The starting design is a nanobody (VHH) of 126 residues, modelled against the helices and one loop of small ribosomal subunit protein bS20 from Planctomycetota.

Target sequence: MPNIDSAKKRMRQDKKRHARNKWRKQRVREQIKTFLEALRVKDVAAAEAEYKKVCSILDKVSSTSTMHKNTAARKKSRLAARLNTLKAA

Starting nanobody: QVQLVESGGGLVQAGGSLRLSCAASGNIYPDDVMGWYRQTPGSQRELVATIFVYDLDSAGNTNYVDSVKGRFTISGDNAKNTVYLQMSSLKPEDTAVYYCNLEGDNEDDFGGKDYWGQGTQVTVSS

Here is the predicted structure of the unmutated complex.
């Protein structure tokens, strides 16, 4: 039955896309958590280094269908504001 | 899916204190941002304070609007996914509906997503 097989193929492809998006977002979350930890312990050098890694992964992920560029820009802006607050202290 | 339930609003005299609570349930991640907004009739919702979920237990990495600095404190309890707003030295100008917000992201959303509670009324009498 061709229509049933086409529906099964679409379901498998949707599962793969969902898993890839979940994996990409998990990596973003892990990198952001590492940055926030550097802010918590007030380690400016570590926070600056981790912020660059956060921006890199956000740029990469937002060039895909996983994350809108506007969402990535907002995340970068909020995290930059926290970094700037730490650096001014 | 995230659900937010506010509590702790009420009537208080100027100079008084209240503590608002917002319990969050659902998929909540450390890089999500929780916060409080307030709104008076005829105006847009105004940011009051925000905090990353990662920082709920430590009250680190917070952000406040200038008009509440030194009077309001955002904090939380990571184990309960609950954010608090301790309000002190309350003024009549603080009278508003206070809304809990979670700014999150999930695996299936291309864009980010804001979640809002139903709101809790705070009334400060002179």
């Amino acid at each position: 039955m061709p229509n049933i097989d086409s529906a099964k193929k679409r379901m498998r492809q949707d599962k793969k896309r969902h898993a890839r998006n979940k994996w990409r977002k998990q990596r973003v979350r892990e990198q952001i958590k590492t940055f926030l930890e550097a802010l918590r312990v007030k380690d400016v050098a570590a926070a600056e280094a981790e912020y660059k890694k956060v921006c890199s992964i956000l740029d990469k992920v937002s060039s895909t269908s996983t994350m809108h560029k506007n969402t990535a820009a907002r995340k970068k802006s909020r995290l930059a504001a926290r970094l700037n607050t730490l650096k001014a202290a | 899916q995230v659900q937010l339930v506010e509590s702790g609003g009420g009537l208080v005299q100027a100079g008084g204190s209240l503590r608002l609570s917002c319990a969050a349930s659902g998929n909540i991640y450390p890089d999500d941002v929780m916060g409080w907004y307030r709104q008076t009739p005829g105006s847009q919702r105004e940011l009051v304070a925000t905090i990353f979920v990662y920082d709920l237990d430590s009250a680190g990495n917070t952000n406040y609007v200038d008009s509440v600095k030194g009077r309001f404190t955002i904090s939380g309890d990571n184990a309960k996914n609950t954010v608090y707003l301790q309000m002190s030295s309350l003024k009549p100008e603080d009278t508003a509906v206070y809304y809990c917000n979670l700014e999150g992201d999930n695996e299936d959303d291309f864009g980010g997503k804001d979640y809002w509670g139903q709101g809790t009324q705070v009334t400060v009498s002179s």

Numbering is sequential along each chain. In CDR2, the binder's F52 and Y54 lie against a helical surface around target L36. In CDR1, Y29 rests on target R29. An acidic CDR3 runs past the target's lysines and arginines, and its F110 meets the target loop from S65 to H68.

All structures and effects on binding here are computed predictions, not measurements. Each variant is made from, and compared with, the best design so far, called the incumbent.

## Position 52

Is F52D predicted to gain or lose affinity? It loses a great deal, and the model cannot place the variant reliably. The binder's F52 lies among target L36, R78, L79 and R82. Aspartate might seem a match for the arginines, but it probably cannot replace a ring that covers leucines and the nonpolar stems of those arginines.

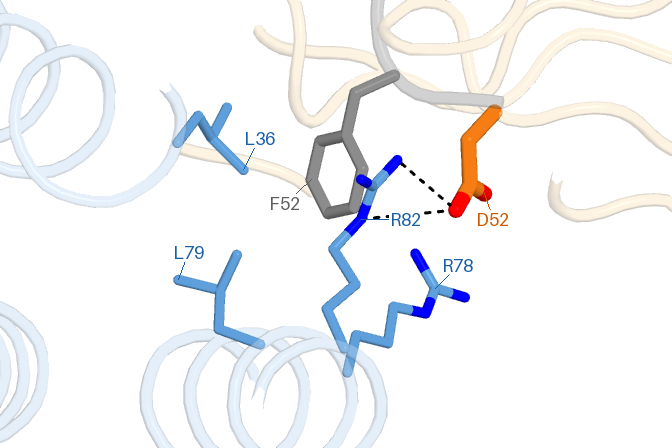
F52D beside target L36, R78, L79 and R82, with the old side chain gray, the new one orange and the target blue. In every panel, a dashed line is a polar contact in that particular model; a bond that most other predictions lack is treated as absent in the text.

## Position 54

How does Y54K rate as a change to predicted binding? Very harmful, most likely, with no dependable binding geometry. The binder's Y54 spreads across target K33, L36, E37 and R40, and makes a backbone hydrogen bond with R40. Lysine could pair with E37, but it presumably covers this surface poorly and brings positive charge near K33 and R40.

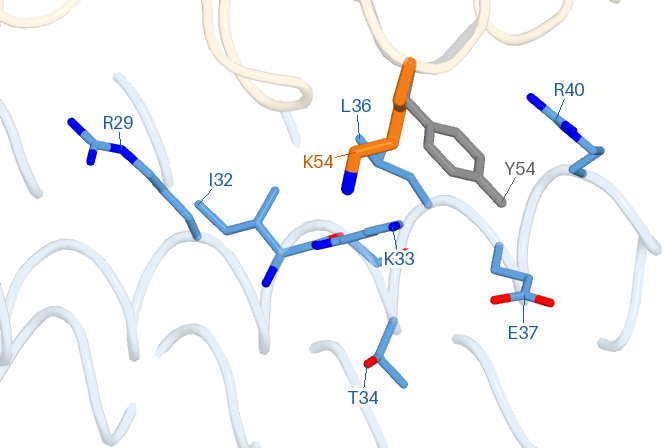
Y54K laid onto the earlier design's pose, near target K33, L36, E37 and R40.

## Positions 110 and 111

Should we expect F110Y/G111D to bind more or less avidly? More avidly, and it becomes the incumbent. Binder Y110 keeps the phenylalanine's loop contacts, including the backbone pairing with target H68, and adds T66. Where glycine only grazed the target, D111 leans on H68, hydrogen-bonds to T71 and forms a salt bridge with R74, which binder E103 releases. Either mutation, or both, could be responsible.

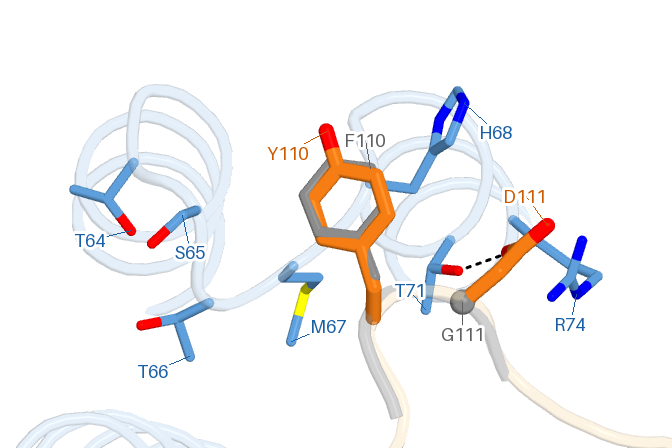
F110Y/G111D with the target's T64 to H68 loop, T71 and R74.

## Position 112

Does G112N gain or lose affinity in the model? It loses affinity. The asparagine keeps glycine's backbone hydrogen bond with target T71 and adds contact with that residue. Binder E103 regains its salt bridge to R74, while binder D105 leaves K75. These exchanges do not clearly explain the loss.

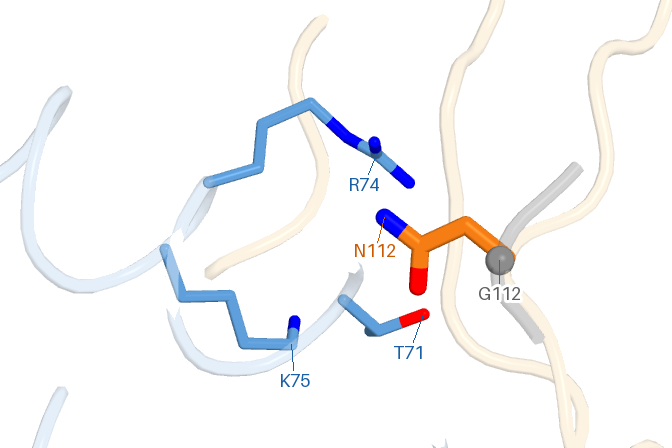
G112N near target T71, R74 and K75.

## Position 111

What is the predicted effect of D111Y? Beneficial, most likely, so the incumbent now carries F110Y/G111Y. The tyrosine stays against target H68, with backbone hydrogen bonds to T71 and R74 replacing aspartate's hydrogen bond and salt bridge. Binder G112 loses its bond to T71, but V33 reaches target R78 and E107 reaches H18 and N21. A negative charge is evidently dispensable here, and the larger ring may seat the loop better.

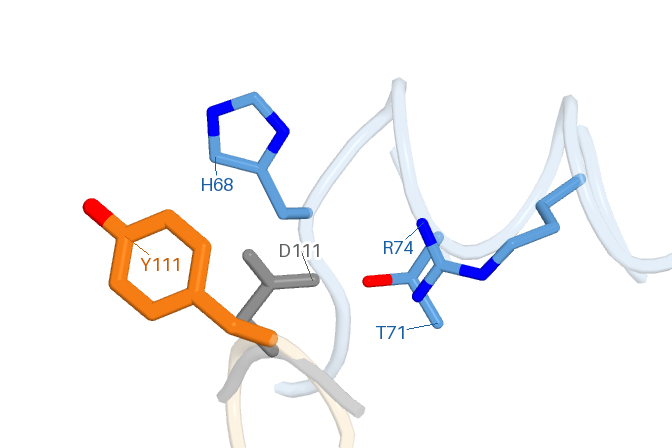
D111Y beside target H68, T71 and R74.

## Positions 29 and 58

Is Y29A/S58L expected to bind more or less avidly? Far less avidly, and its position on the target becomes uncertain. Alanine removes the CDR1 ring that lies on target R29, while leucine replaces a CDR2 serine that only brushes R40. Losing the ring is a plausible cause, but the mutations cannot be separated here.

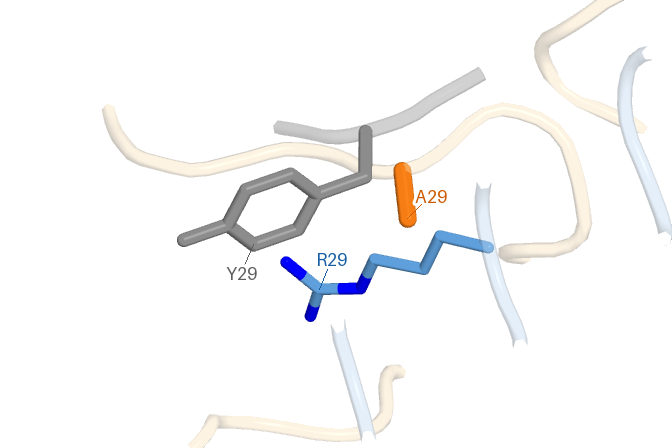
Y29A, from the Y29A/S58L variant, beside target R29.

## Position 29

Does Y29D gain or lose predicted affinity? It loses heavily. The aspartate does form a salt bridge with target R29, but the binder shifts. Although its P30 and D105 find new contacts, Y54 loses target R40 and E103 loses its salt bridge to R78. The tyrosine ring may hold an orientation that a charge pair cannot.

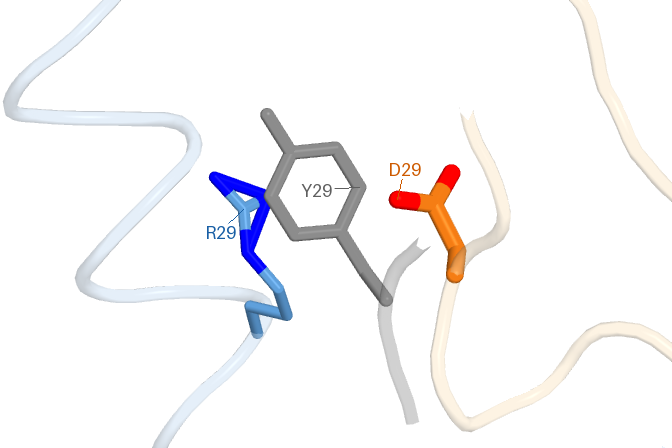
Y29D beside target R29.

## Position 52 again

How does the model rate F52W? Harmful, most likely. Tryptophan touches the same target residues as phenylalanine: L36, R78, L79 and R82. Elsewhere, binder V33 loses R78 and E107 loses N21. Together with F52D, this suggests a site that wants a nonpolar ring but accommodates the smaller one better.

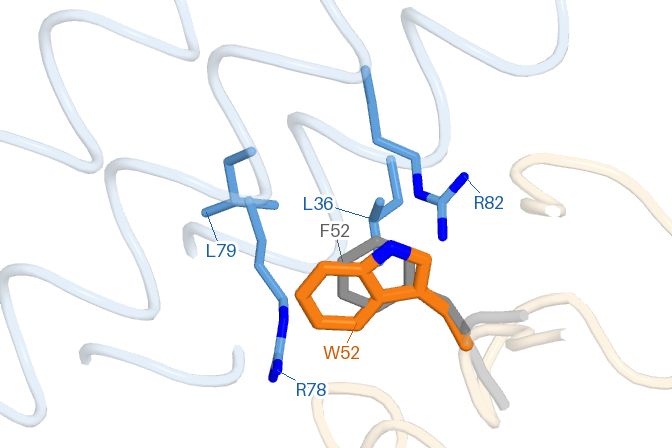
F52W among target L36, R78, L79 and R82.

## Position 110

Should Y110L bind more or less avidly, by prediction? Much less avidly. Leucine still touches target S65, T66 and M67 and keeps the backbone pairing with H68, but no longer lies against H68. A backbone hydrogen bond to T71 passes from binder Y111 to L110, and contacts at V33 and E107 lapse. A flat ring probably fits this loop better than a branched chain.

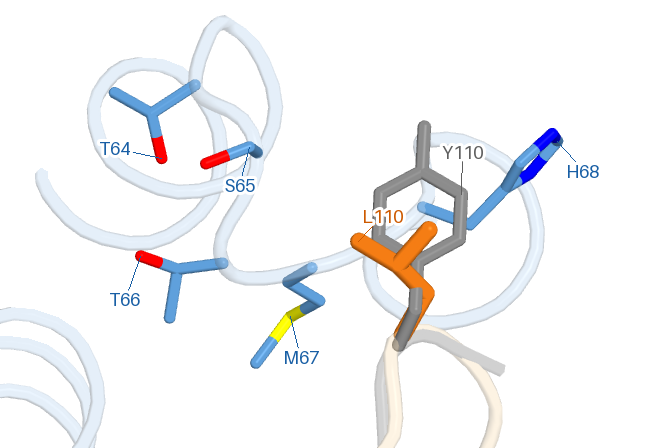
Y110L against the target loop from T64 to H68.

## Position 54 again

With F110Y/G111Y in place, is Y54K predicted to gain or lose affinity? It again loses severely, with no trustworthy placement. The changes in CDR3 apparently cannot make up for removing the binder's ring from target K33, L36, E37 and R40.

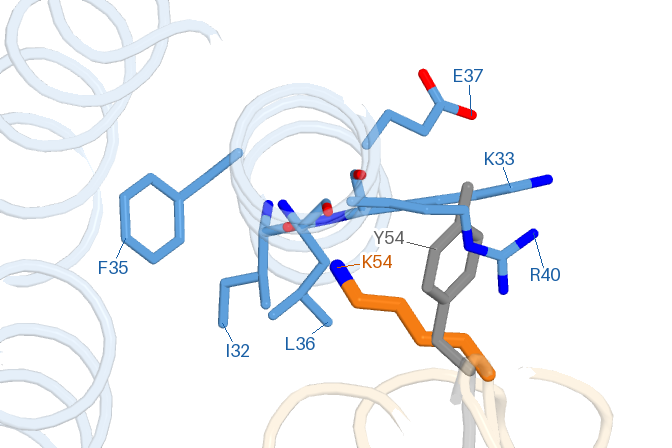
Y54K laid onto the earlier design's pose, with target I32, K33, F35, L36, E37 and R40.

## Position 106

How does N106V rate for predicted binding? Very harmful, most likely. This CDR3 residue keeps its backbone hydrogen bond with target K25, yet neighbouring binder E107 loses H18 and N21. The direct contact does not explain so large a drop. Valine, branched close to the backbone, may disfavor a loop shape that asparagine allows.

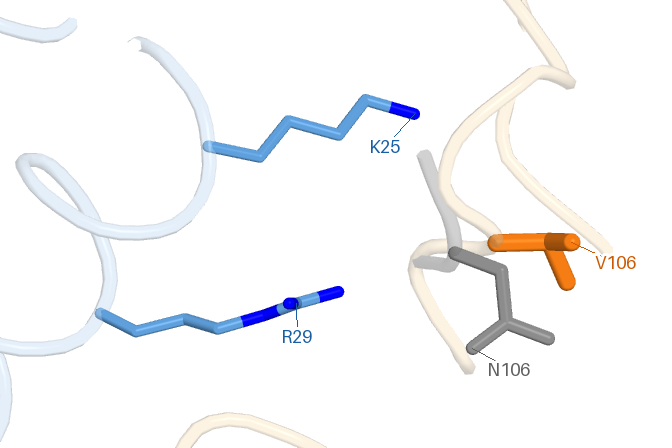
N106V near target K25 and R29.

## Positions 54 and 110

Is Y54F/Y110F modelled to bind more or less avidly? Far less avidly. Each mutation removes a hydroxyl. Binder F54 keeps target L36 and R40 but loses K33, E37 and the backbone bond with R40. Binder F110 moves toward K25, V28, R29 and K75, and its backbone pairs with T66 instead of H68. Since the starting F110 did pair with H68, its missing hydroxyl alone is an incomplete explanation, and neither mutation can be singled out.

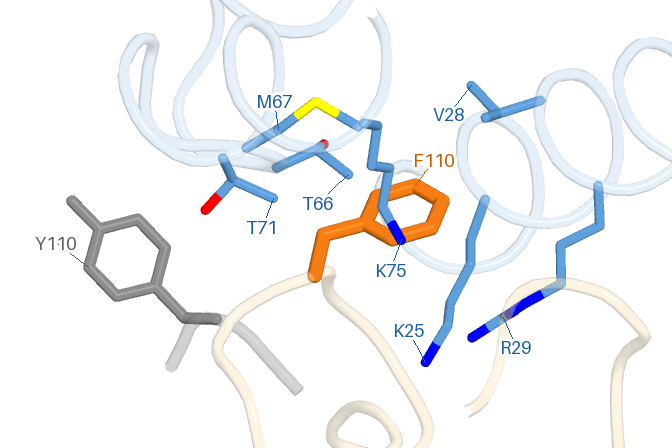
Y110F from Y54F/Y110F, with the old binder laid onto the new pose, near target K25, V28, R29, T66, M67 and K75.

## Position 58

Does S58W gain or lose affinity in the prediction? It gains, and the incumbent becomes S58W/F110Y/G111Y. Serine hardly reaches target R40, whereas tryptophan lies against it. A broad aromatic face suits arginine's flat, charged end and its nonpolar stem. This apparently outweighs the contacts lost between binder V33 and target R78, and between E107 and N21.

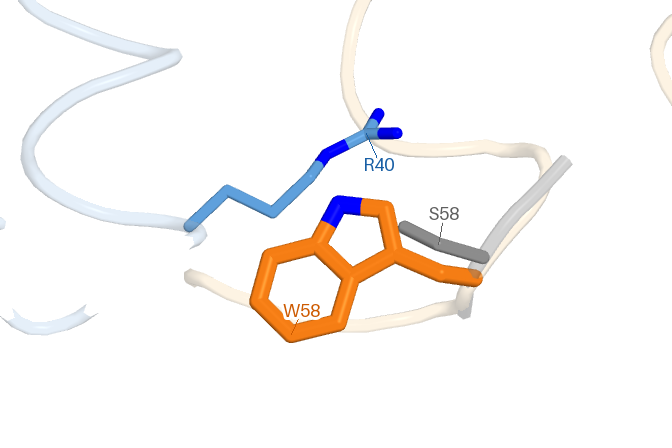
S58W beside target R40.

## Position 110 again

What effect is Y110N expected to have? A very harmful one, most likely, as the model finds no convincing way to seat the binder. Asparagine could in principle keep the backbone pairing with target H68, but it offers little surface to the S65 to H68 loop. As with leucine, the missing ring is the probable problem.

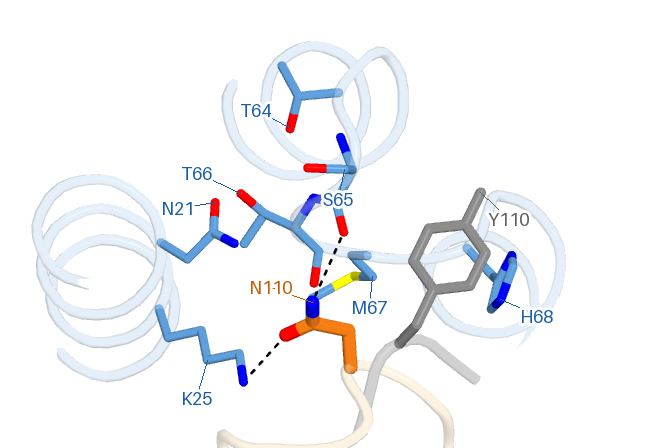
Y110N with target N21, K25 and the T64 to H68 loop.

## Position 111 again

Is Y111H predicted to bind more or less avidly? Much less avidly. Histidine still touches target H68, but the backbone hydrogen bond with T71 disappears. Both aspartate and tyrosine bonded to T71 when introduced here, so keeping this stretch of CDR3 tied to that residue may matter more than simply having a ring.

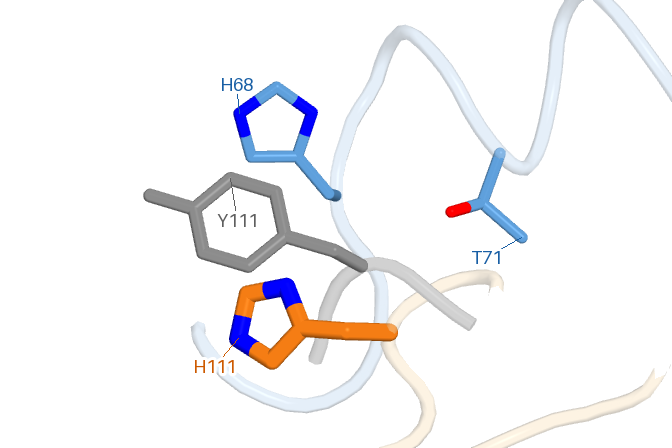
Y111H beside target H68 and T71.

## Position 58 again

Does W58D gain or lose computed affinity? It loses affinity, even though the aspartate stays in contact with target R40 and adds a salt bridge. An exposed charge pair competes with water, and here it seems to be worth less than covering the arginine with a large ring.

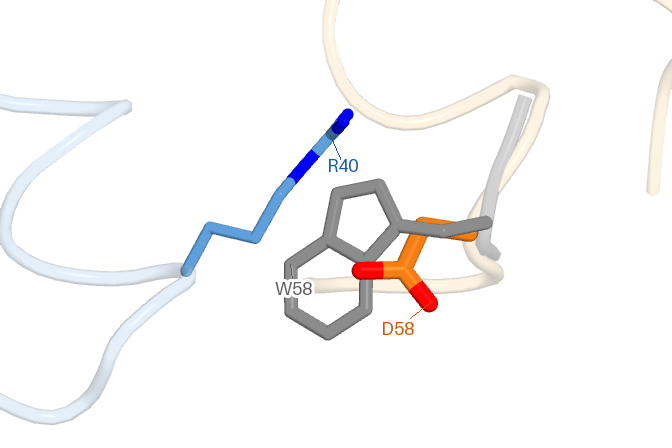
W58D beside target R40.

## Position 112 again

How does G112L rate in the model? Beneficial, most likely, and it joins the incumbent. Glycine by now scarcely meets target T71, while leucine rests against T71 and R74 and restores the backbone hydrogen bond with T71. Binder V33 regains R78 and N61 bonds to the backbone of L36, though Y54 and D105 give up some contact. Asparagine, tried in an earlier incumbent, also touched T71, so leucine's nonpolar character and its reach to R74 may make the difference.

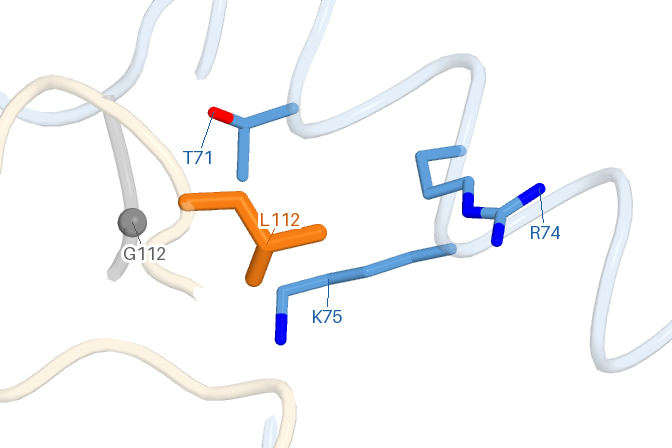
G112L near target T71, R74 and K75.

## Position 109

Should we expect D109F to bind more or less avidly? Far less avidly. Phenylalanine trades aspartate's backbone hydrogen bond with target K25 for contact with K25, V28, R29, T66 and M67. Binder D105 gains a salt bridge to R29, but P30 loses K33, D31 loses its close fit against R29, and Y54 loses its hydrogen bond to E37. The ring may wedge in at the expense of the wider interface, while also removing a negative charge from a basic region.

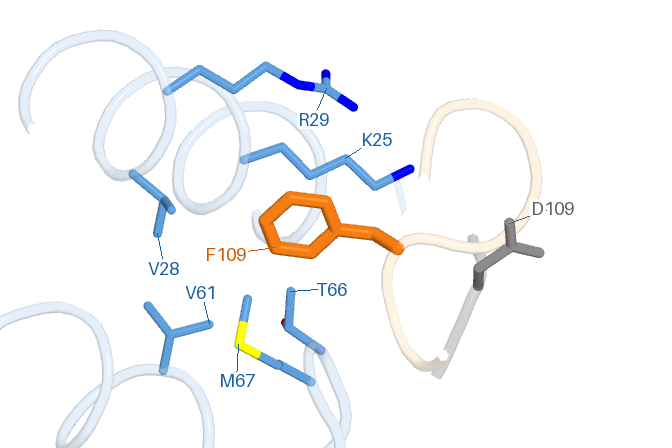
D109F among target K25, V28, R29, V61, T66 and M67.

## What the predictions favor

The best design overall is S58W/F110Y/G111Y/G112L. It is predicted to bind far better than the start, and its interface is modelled with confidence.

Final sequence: QVQLVESGGGLVQAGGSLRLSCAASGNIYPDDVMGWYRQTPGSQRELVATIFVYDLDWAGNTNYVDSVKGRFTISGDNAKNTVYLQMSSLKPEDTAVYYCNLEGDNEDDYYLKDYWGQGTQVTVSS

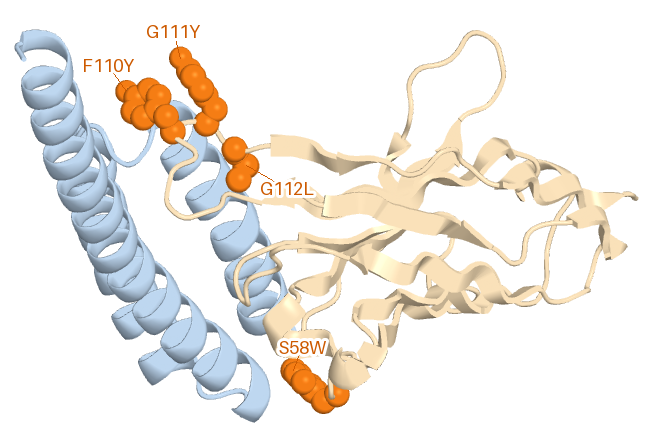
The final complex, with the target pale blue, the binder pale orange and side chains that differ from the start shown as orange spheres.

The predictions favor aromatic side chains on this target's helices. Binder position 52 wants phenylalanine among target L36, R78, L79 and R82. Position 54 does best as tyrosine across K33, L36 and E37. Tyrosine at 29 covers target R29, and tryptophan at 58 covers R40.

In CDR3, they favor a ring at 110, tyrosine in the best design, with its backbone paired to target H68. Tyrosine at 111 also rests on H68, and leucine at 112 covers T71 and R74, with this stretch of backbone hydrogen-bonded to T71. Binder N106 and D109 are best left in place beside target K25. Acidic D31, D57, E103, D105 and E107 supply salt bridges to the target's basic residues, though none is tested by mutation.

The main thing to avoid is trading a well-seated ring for a charge. Aspartate at 29, 52 or 58 and lysine at 54 all lower predicted affinity, even where a salt bridge forms. Rings are no universal remedy either, since tryptophan at 52, phenylalanine at 109 and histidine at 111 all fare worse. Added bulk is favored where a small residue leaves target surface uncovered, as at 58, 111 and 112, provided the new side chain suits that surface.